The target is a PqqD family protein from Erythrobacteraceae.

Target sequence: MTQAKEMQQIFAPADDVLMSDAGELKVLMSMQQGHFVELNATGRAIWERLDGMATLAAIAADLQDVYDIPPEQCEAEVLEFVGNLREHRLVEPRD

Starting minibinder sequence: MSKEEKLEAFLEKILKEPRPFGGLSKATFEEHFKVIKDLLEQAEEKGAEPLKEAIKEFKEEFGL

In silico complex, binder last:
Amino acid sequence: MTQAKEMQQIFAPADDVLMSDAGELKVLMSMQQGHFVELNATGRAIWERLDGMATLAAIAADLQDVYDIPPEQCEAEVLEFVGNLREHRLVEPRD
Amino acid sequence: MSKEEKLEAFLEKILKEPRPFGGLSKATFEEHFKVIKDLLEQAEEKGAEPLKEAIKEFKEEFGL
Repeated sequence: MTQAKEMQQIFAPADDVLMSDAGELKVLMSMQQGHFVELNATGRAIWERLDGMATLAAIAADLQDVYDIPPEQCEAEVLEFVGNLREHRLVEPRD
Repeated sequence: MSKEEKLEAFLEKILKEPRPFGGLSKATFEEHFKVIKDLLEQAEEKGAEPLKEAIKEFKEEFGL
């Protein structure tokens, strides 16, 4: 049994998130906090899929194919990553 | 302190780095400096009160 209900959640970027890129580096910032969140390549892959339409399950399924990762591990890491983004007010639920 | 050490000290206070799937950042000093400067400029333009002190510190540390 997995986190099936949590994986049906849908998230989108919060309204007041600032972003900047240089090369493959992407850094996000909520205007309501003073912390910068740096994304590595896999974090960027998750972030660009948080579009207010895809469930976390759909995102994890797509990334399993891209990175050849066991399904349960991919789901757990996607959920943990999105939880971190929500803690920093970078995403909001849309469901 | 070198520019690199100053930037590392600044980032250590304010940078969070979640690492799904164990990935590591490969960004250079120049890439970090450019991105942080750009974000602080955006924040200043939009009047982000929580970042006012960080903007001041960044400008003082790097002579801006």

Every structure and outcome here is a computed prediction, and none has been checked by experiment.

## Step 1: Positions 14, 38 and 43

What happens when the binder changes I to V at position 14, D to F at position 38 and A to L at position 43? The result is a large predicted loss, so the starting design remains the reference, the best design so far and the base for the next step.

In the reference, binder I14 makes a backbone hydrogen bond with target F36, D38 hydrogen-bonds to target S20, and A43 only grazes target L18 and M29. Phenylalanine cannot replace the aspartate's hydrogen bond, but the variant cannot be placed reliably on the target, so the cause stays open.

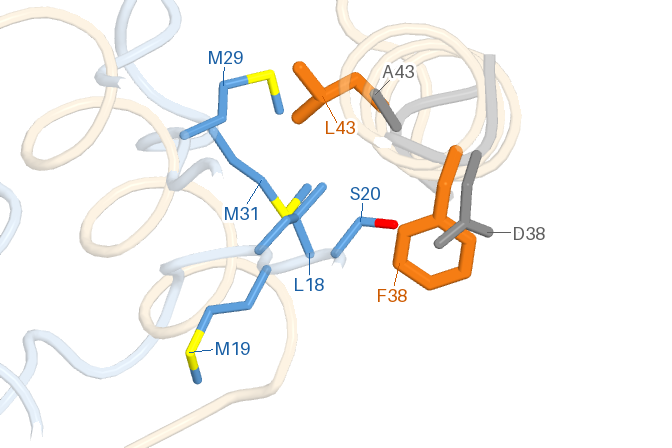
D to F at position 38 and A to L at position 43 are overlaid on the reference pose, with old side chains gray, new ones orange and target L18, S20 and M29 among the blue residues. Here and below, any dashes link polar atoms that lie close in one sampled model; the text counts only contacts that most of the models share.

## Step 2: Positions 32 and 39

How about H to F at position 32 with L to Q at position 39? This pair brings a large predicted loss and is dropped.

Both sit in the binder's second helix, where H32 hydrogen-bonds to target E38 and L39 nestles among target L18, M19, S20, V27 and F36. Removing that bond or putting a polar amide in a greasy patch could each be costly, though no trustworthy model of the complex emerges to check.

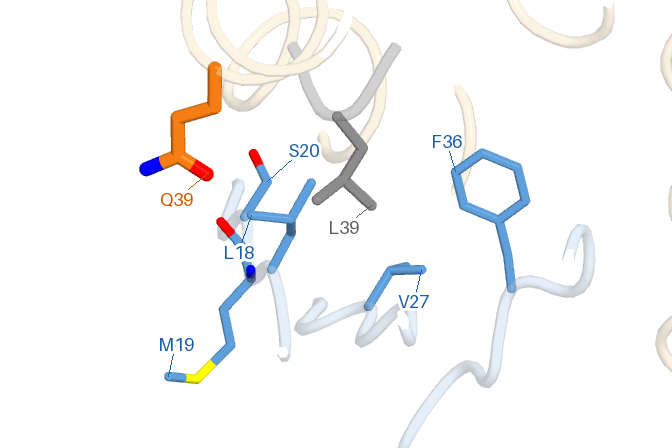
L to Q at position 39 is overlaid on the reference pose beside target L18, M19, S20, V27 and F36.

## Step 3: Position 17

What does E to R at position 17 do? It gives a predicted gain and becomes the new reference.

In the binder's long loop, E17 holds a negative charge close to the equally negative target E38. Arginine still rests against that glutamate and now forms a salt bridge with it. Turning repulsion into attraction is the likely explanation, although binder F21 also picks up a contact with target L63.

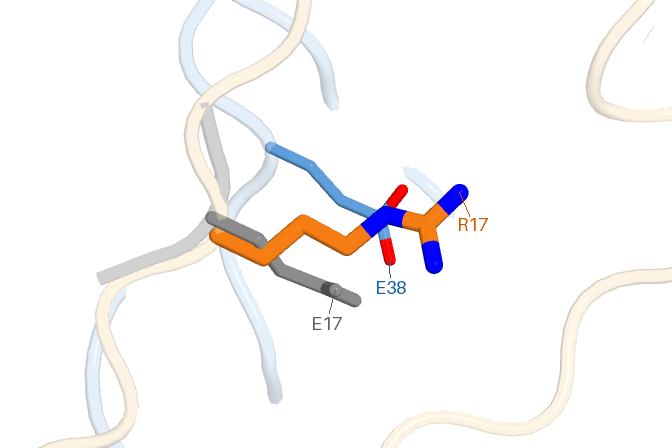
E to R at position 17 is shown beside target E38.

## Step 4: Position 48

Does A to V at position 48 matter? The prediction is essentially unchanged, and the reference keeps alanine.

Either side chain leans on target M31 from the turn between the binder's second and third helices. Valine's extra carbons find no new partner, and binder P50 loses touch with target Q32.

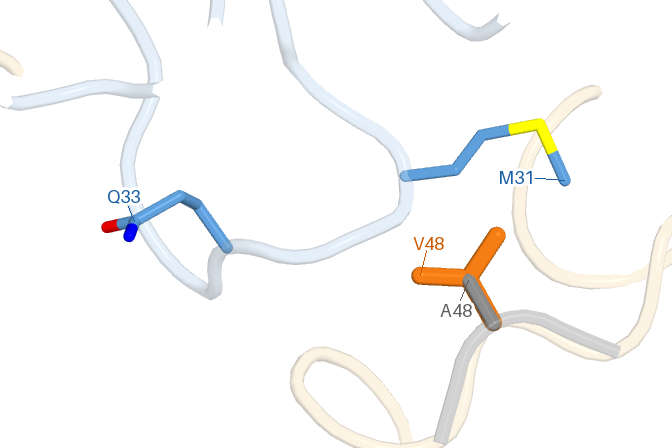
A to V at position 48 appears with target M31 and Q33.

## Step 5: Positions 19 and 32

What comes of R to P at position 19 plus H to Y at position 32? Together they earn a predicted gain, and both enter the reference.

Binder R19 hardly reaches the target, whereas P19 hydrogen-bonds through its backbone to target N84, perhaps because proline stiffens the loop. Binder Y32 keeps histidine's contact with target L25 and its hydrogen bond to target E38, and also lies against that glutamate. Nearby, binder P20 trades target T42 for E77 and E80. Neither substitution can claim the gain alone.

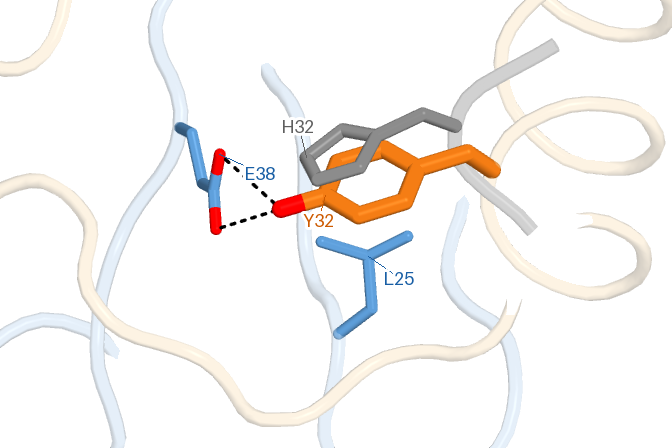
H to Y at position 32 is shown with target L25 and E38.

## Step 6: Positions 31, 38 and 46

How does the second helix take E to Y at position 31, D to W at position 38 and K to R at position 46? The predicted loss is large, and the reference stands.

Binder Y31 adds hydrogen bonds to the backbone of target A22 and L25. However, W38 gives up the bond to target S20 to rest on target L18, which R46 no longer touches. The whole binder shifts, and its I14 loses the backbone bond to target F36. The new contacts seem to come at the expense of more useful ones.

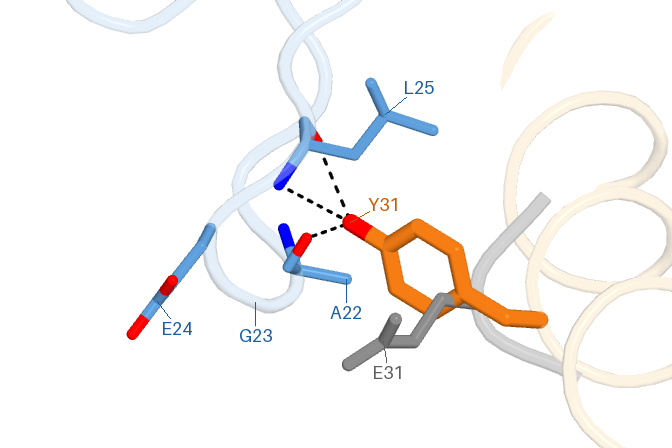
E to Y at position 31 appears alongside target A22, G23, E24 and L25.

## Step 7: Positions 32 and 48

What about Y to F at position 32 with A to L at position 48? A large predicted loss follows, so neither is kept.

Lacking a hydroxyl, binder F32 cannot hydrogen-bond to target E38 and touches only target L25. The bond from binder P19 to target N84 also disappears. Binder L48 meets target M31 just as alanine does, which makes the hydroxyl the more obvious suspect without clearing the leucine.

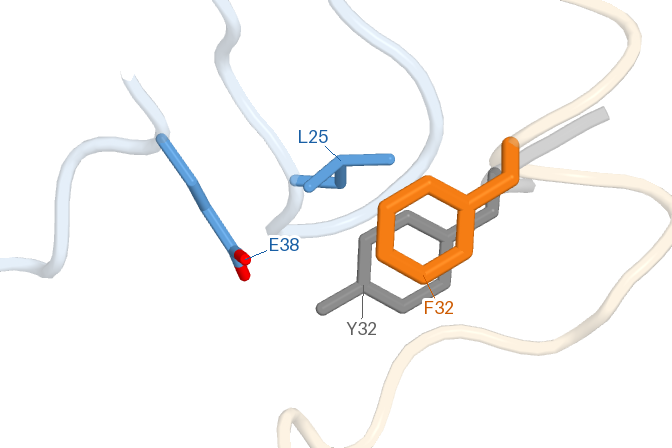
Y to F at position 32 is drawn next to target L25 and E38.

## Step 8: Positions 42, 50 and 51

Where do Q to R at position 42, P to K at position 50 and L to I at position 51 lead? They produce a predicted gain, and all three carry forward in the reference.

The contacts explain little. Binder R42 keeps the hydrogen bond to the backbone of target M19, I51 stays on target M29 and G34, and K50 retains target Q33 while leaving Q32. Binder A43 now settles against target M29, so a subtle improvement in fit is possible.

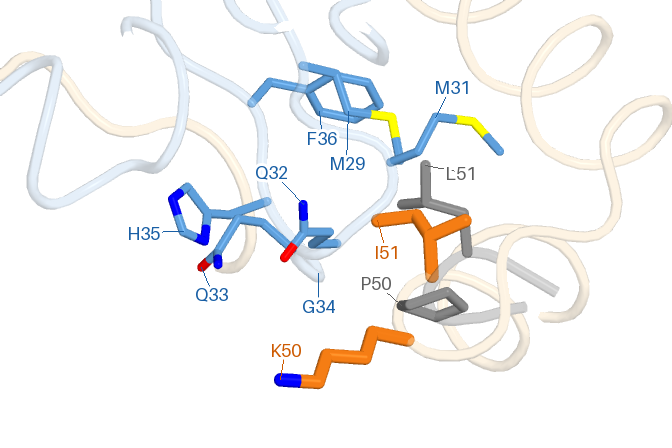
L to I at position 51 and P to K at position 50 are shown with target M29, Q32, Q33 and G34.

## Step 9: Positions 16, 21 and 48

What follows from K to A at position 16, F to I at position 21 and A to P at position 48? The trio is set aside after a large predicted loss.

Binder A16 loses lysine's contacts with target H35 and H88, along with the backbone bond to target E38. Binder F21 lies against target T42, G43, I46, E77 and F81, while isoleucine reaches only target L39 and F81. Since P48 still touches target M31, the loop's reduced grip looks the likelier cause.

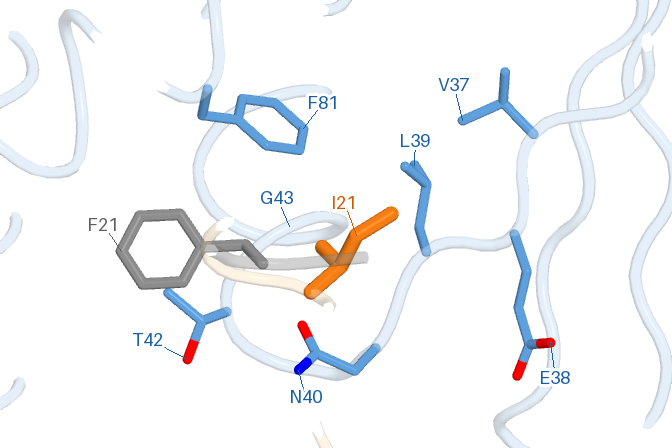
F to I at position 21 appears among target L39, N40, T42, G43 and F81.

## Step 10: Positions 31 and 32

How does E to D at position 31 fare alongside Y to F at position 32? The outcome is a large predicted loss, leaving the reference as it is.

Binder D31 still touches target A22. Binder F32 stays against target L25 and E38 but makes no hydrogen bond, and F21 loses its backbone bond to target N40. Every variant with F32 has fared badly, which suggests the hydrogen bond matters, although that substitution is never tested alone.

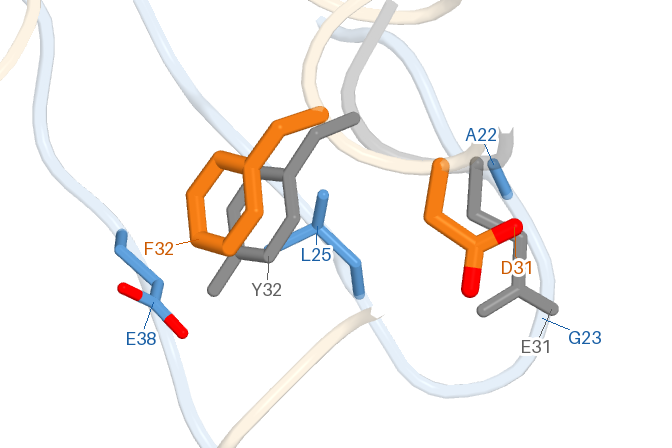
Y to F at position 32 and E to D at position 31 are shown near target A22, L25 and E38.

## Step 11: Positions 18 and 35

What is the effect of P to N at position 18 and V to T at position 35? It is a large predicted loss, and both are discarded.

Binder P18 rests on target V37, N84 and H88, whereas asparagine only brushes the surface, and the neighboring P19 loses its bond to target N84. Binder T35 keeps valine's contacts but brings a hydroxyl near the nonpolar target L25 and V27. A looser loop and a poorly satisfied polar group could both contribute.

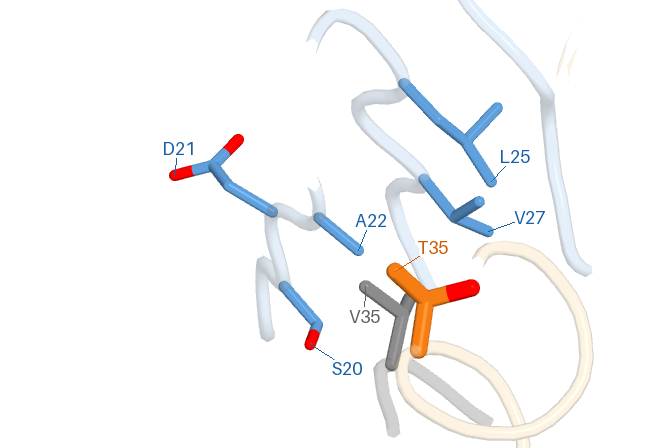
V to T at position 35 is drawn with target S20, D21, A22, L25 and V27.

## Step 12: Positions 21, 35 and 39

What if side chains shrink, with F to L at position 21, V to A at position 35 and L to V at position 39? The design takes a large predicted loss, and the reference holds.

Binder L21 no longer reaches target G43 or F81, A35 retains only target A22, and V39 gains target M29 but loses S20 and V27. All three remain hydrophobic, so size and shape probably count as well as greasiness.

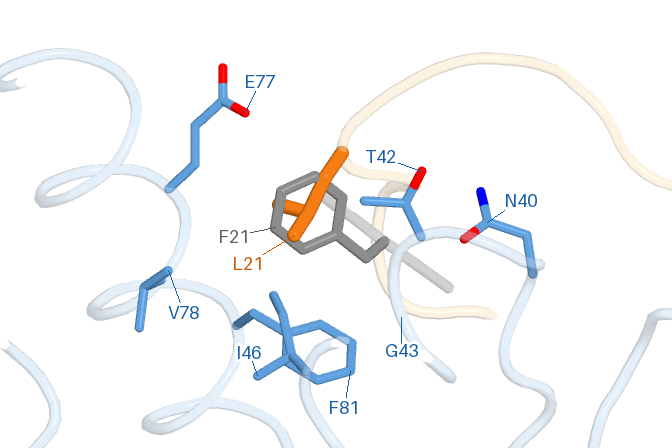
F to L at position 21 is shown among target T42, G43, I46, E77 and F81.

## Step 13: Positions 19 and 21

How does the loop respond to P to L at position 19 and F to Y at position 21? The answer is a predicted loss, so neither stays.

Binder Y21 leaves phenylalanine's site and merely skims target N40, while L19 moves onto target F81. The backbone bond to target N84 passes to binder P18. The site may have no room for a hydroxyl, or removing the proline may rearrange the loop.

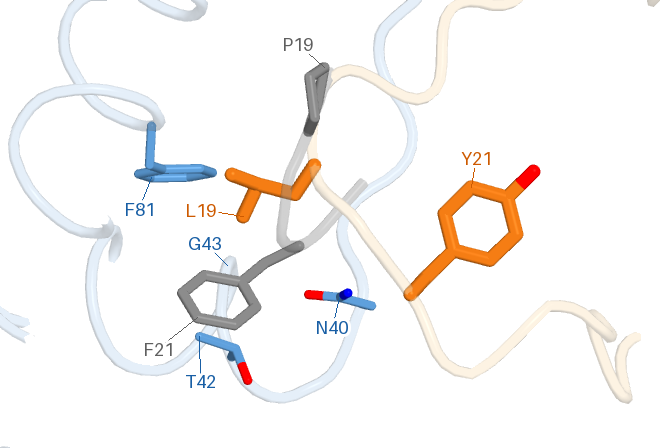
F to Y at position 21 and P to L at position 19 appear with target N40, T42, G43 and F81, the reference binder overlaid on the new pose.

## Step 14: Positions 27 and 35

What do A to V at position 27 and V to Q at position 35 bring? They bring a large predicted loss and are not retained.

Binder V27 adds target A22 to its contact with target L25. Binder Q35 gains a hydrogen bond to target S20 but abandons target L25 and V27, and the loop loses its hold on target N84. The new bond appears to be a poor trade for valine's nonpolar fit.

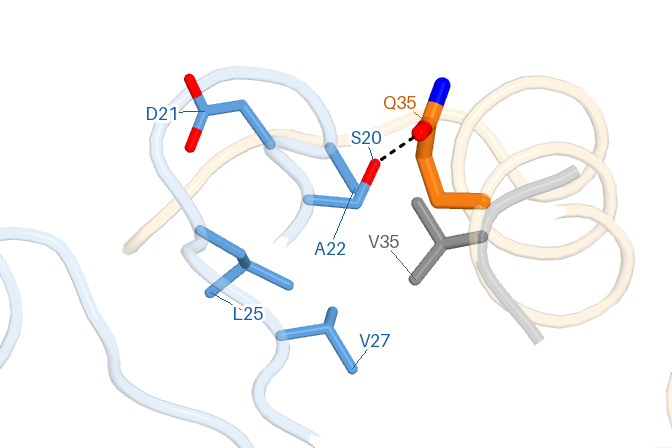
V to Q at position 35 is shown beside target S20, D21, A22, L25 and V27.

## Step 15: Positions 20, 23 and 43

How do P to K at position 20, G to H at position 23 and A to Y at position 43 compare with the reference? They register a large predicted loss and go no further.

Binder P20 sits against target E77, E80 and F81, but lysine finds no lasting partner. Binder H23 loses glycine's backbone bond to target E38, possibly because the loop needs a bend that glycine makes easily. Binder Y43 keeps target M29 and adds M31, so the visible damage lies in the loop.

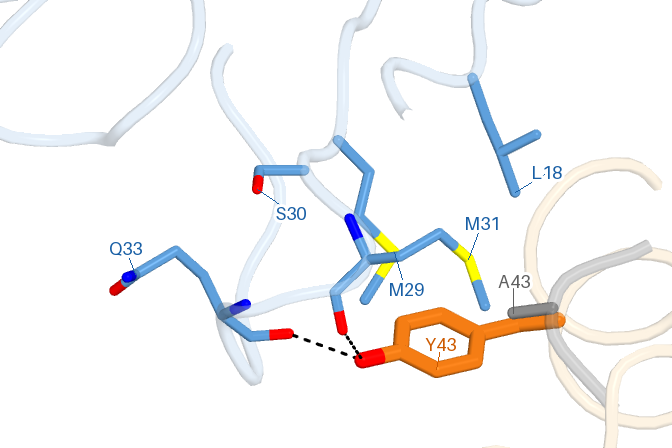
A to Y at position 43 appears near target L18, M29 and M31.

## Step 16: Position 50

What does K to W at position 50 do by itself? It causes a large predicted loss, and lysine stays.

Binder K50 touches only target Q33. Tryptophan spreads over target M29, M31, Q33 and G34 and hydrogen-bonds to the backbone of M31, while binder I51 loses target G34. The bulky ring may crowd its neighbor, but the contacts do not account for a loss this size.

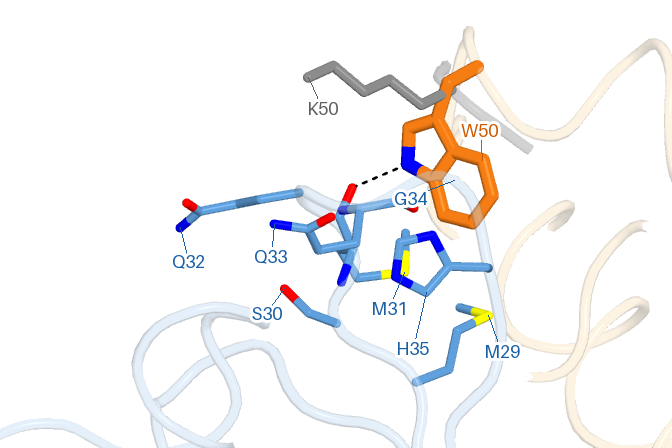
K to W at position 50 is drawn with the target stretch from M29 to H35.

## Step 17: Positions 14, 32 and 48

What results from I to V at position 14, Y to H at position 32 and A to L at position 48? A large predicted loss leaves the reference in place.

Binder V14 keeps its backbone bond to target F36 but loses target H35. Binder H32 still hydrogen-bonds to target E38 without lying against it, L48 stays on target M31, and G23 loses its backbone bond to target E38. Several small changes may add up, and the blame cannot be divided.

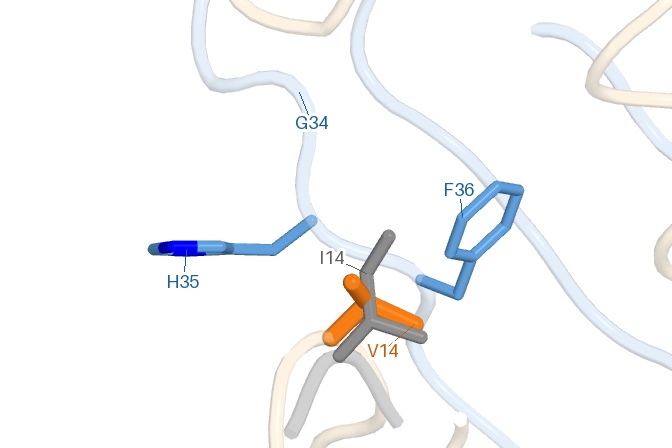
I to V at position 14 is shown with target G34, H35 and F36.

## What this target wants

The best design is the reference from step 8, a large predicted gain over the start with a confidently modelled interface. Its new residues are R17, P19, Y32, R42, K50 and I51.

Final sequence: MSKEEKLEAFLEKILKRPPPFGGLSKATFEEYFKVIKDLLERAEEKGAEKIKEAIKEFKEEFGL

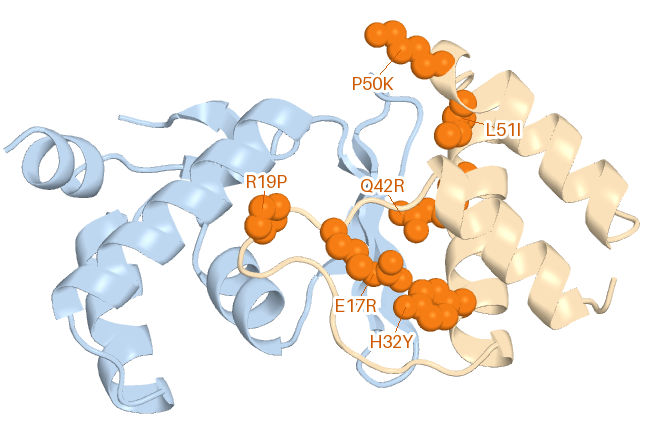
The whole final complex shows the target in pale blue and the binder in pale orange, with side chains that differ from the start as orange spheres.

The predictions favor a binder whose backbone hydrogen-bonds to target F36, E38 and N40, here through I14, K16, F21 and G23. In the loop, they favor prolines at positions 18 to 20 and glycine at 23, probably for shape, and phenylalanine at 21 against target I46 and F81. Around target E38, they prefer a positive charge at binder position 17, the only gain traced to a single substitution, and a hydrogen-bonding ring such as tyrosine at 32.

Along the second helix, the favored binder fits nonpolar V35 and L39 onto the patch around target V27, with D38 and R42 hydrogen-bonding to target S20 and the M19 backbone. Small A43 and A48, together with I51, cover target M29 and M31.

The predictions argue against an acid at binder position 17 and tryptophan at 50. With less certainty, since the substitutions come in groups, they also disfavor phenylalanine at 32, smaller or polar residues at 35 and 39, aromatics at 38, and replacing F21.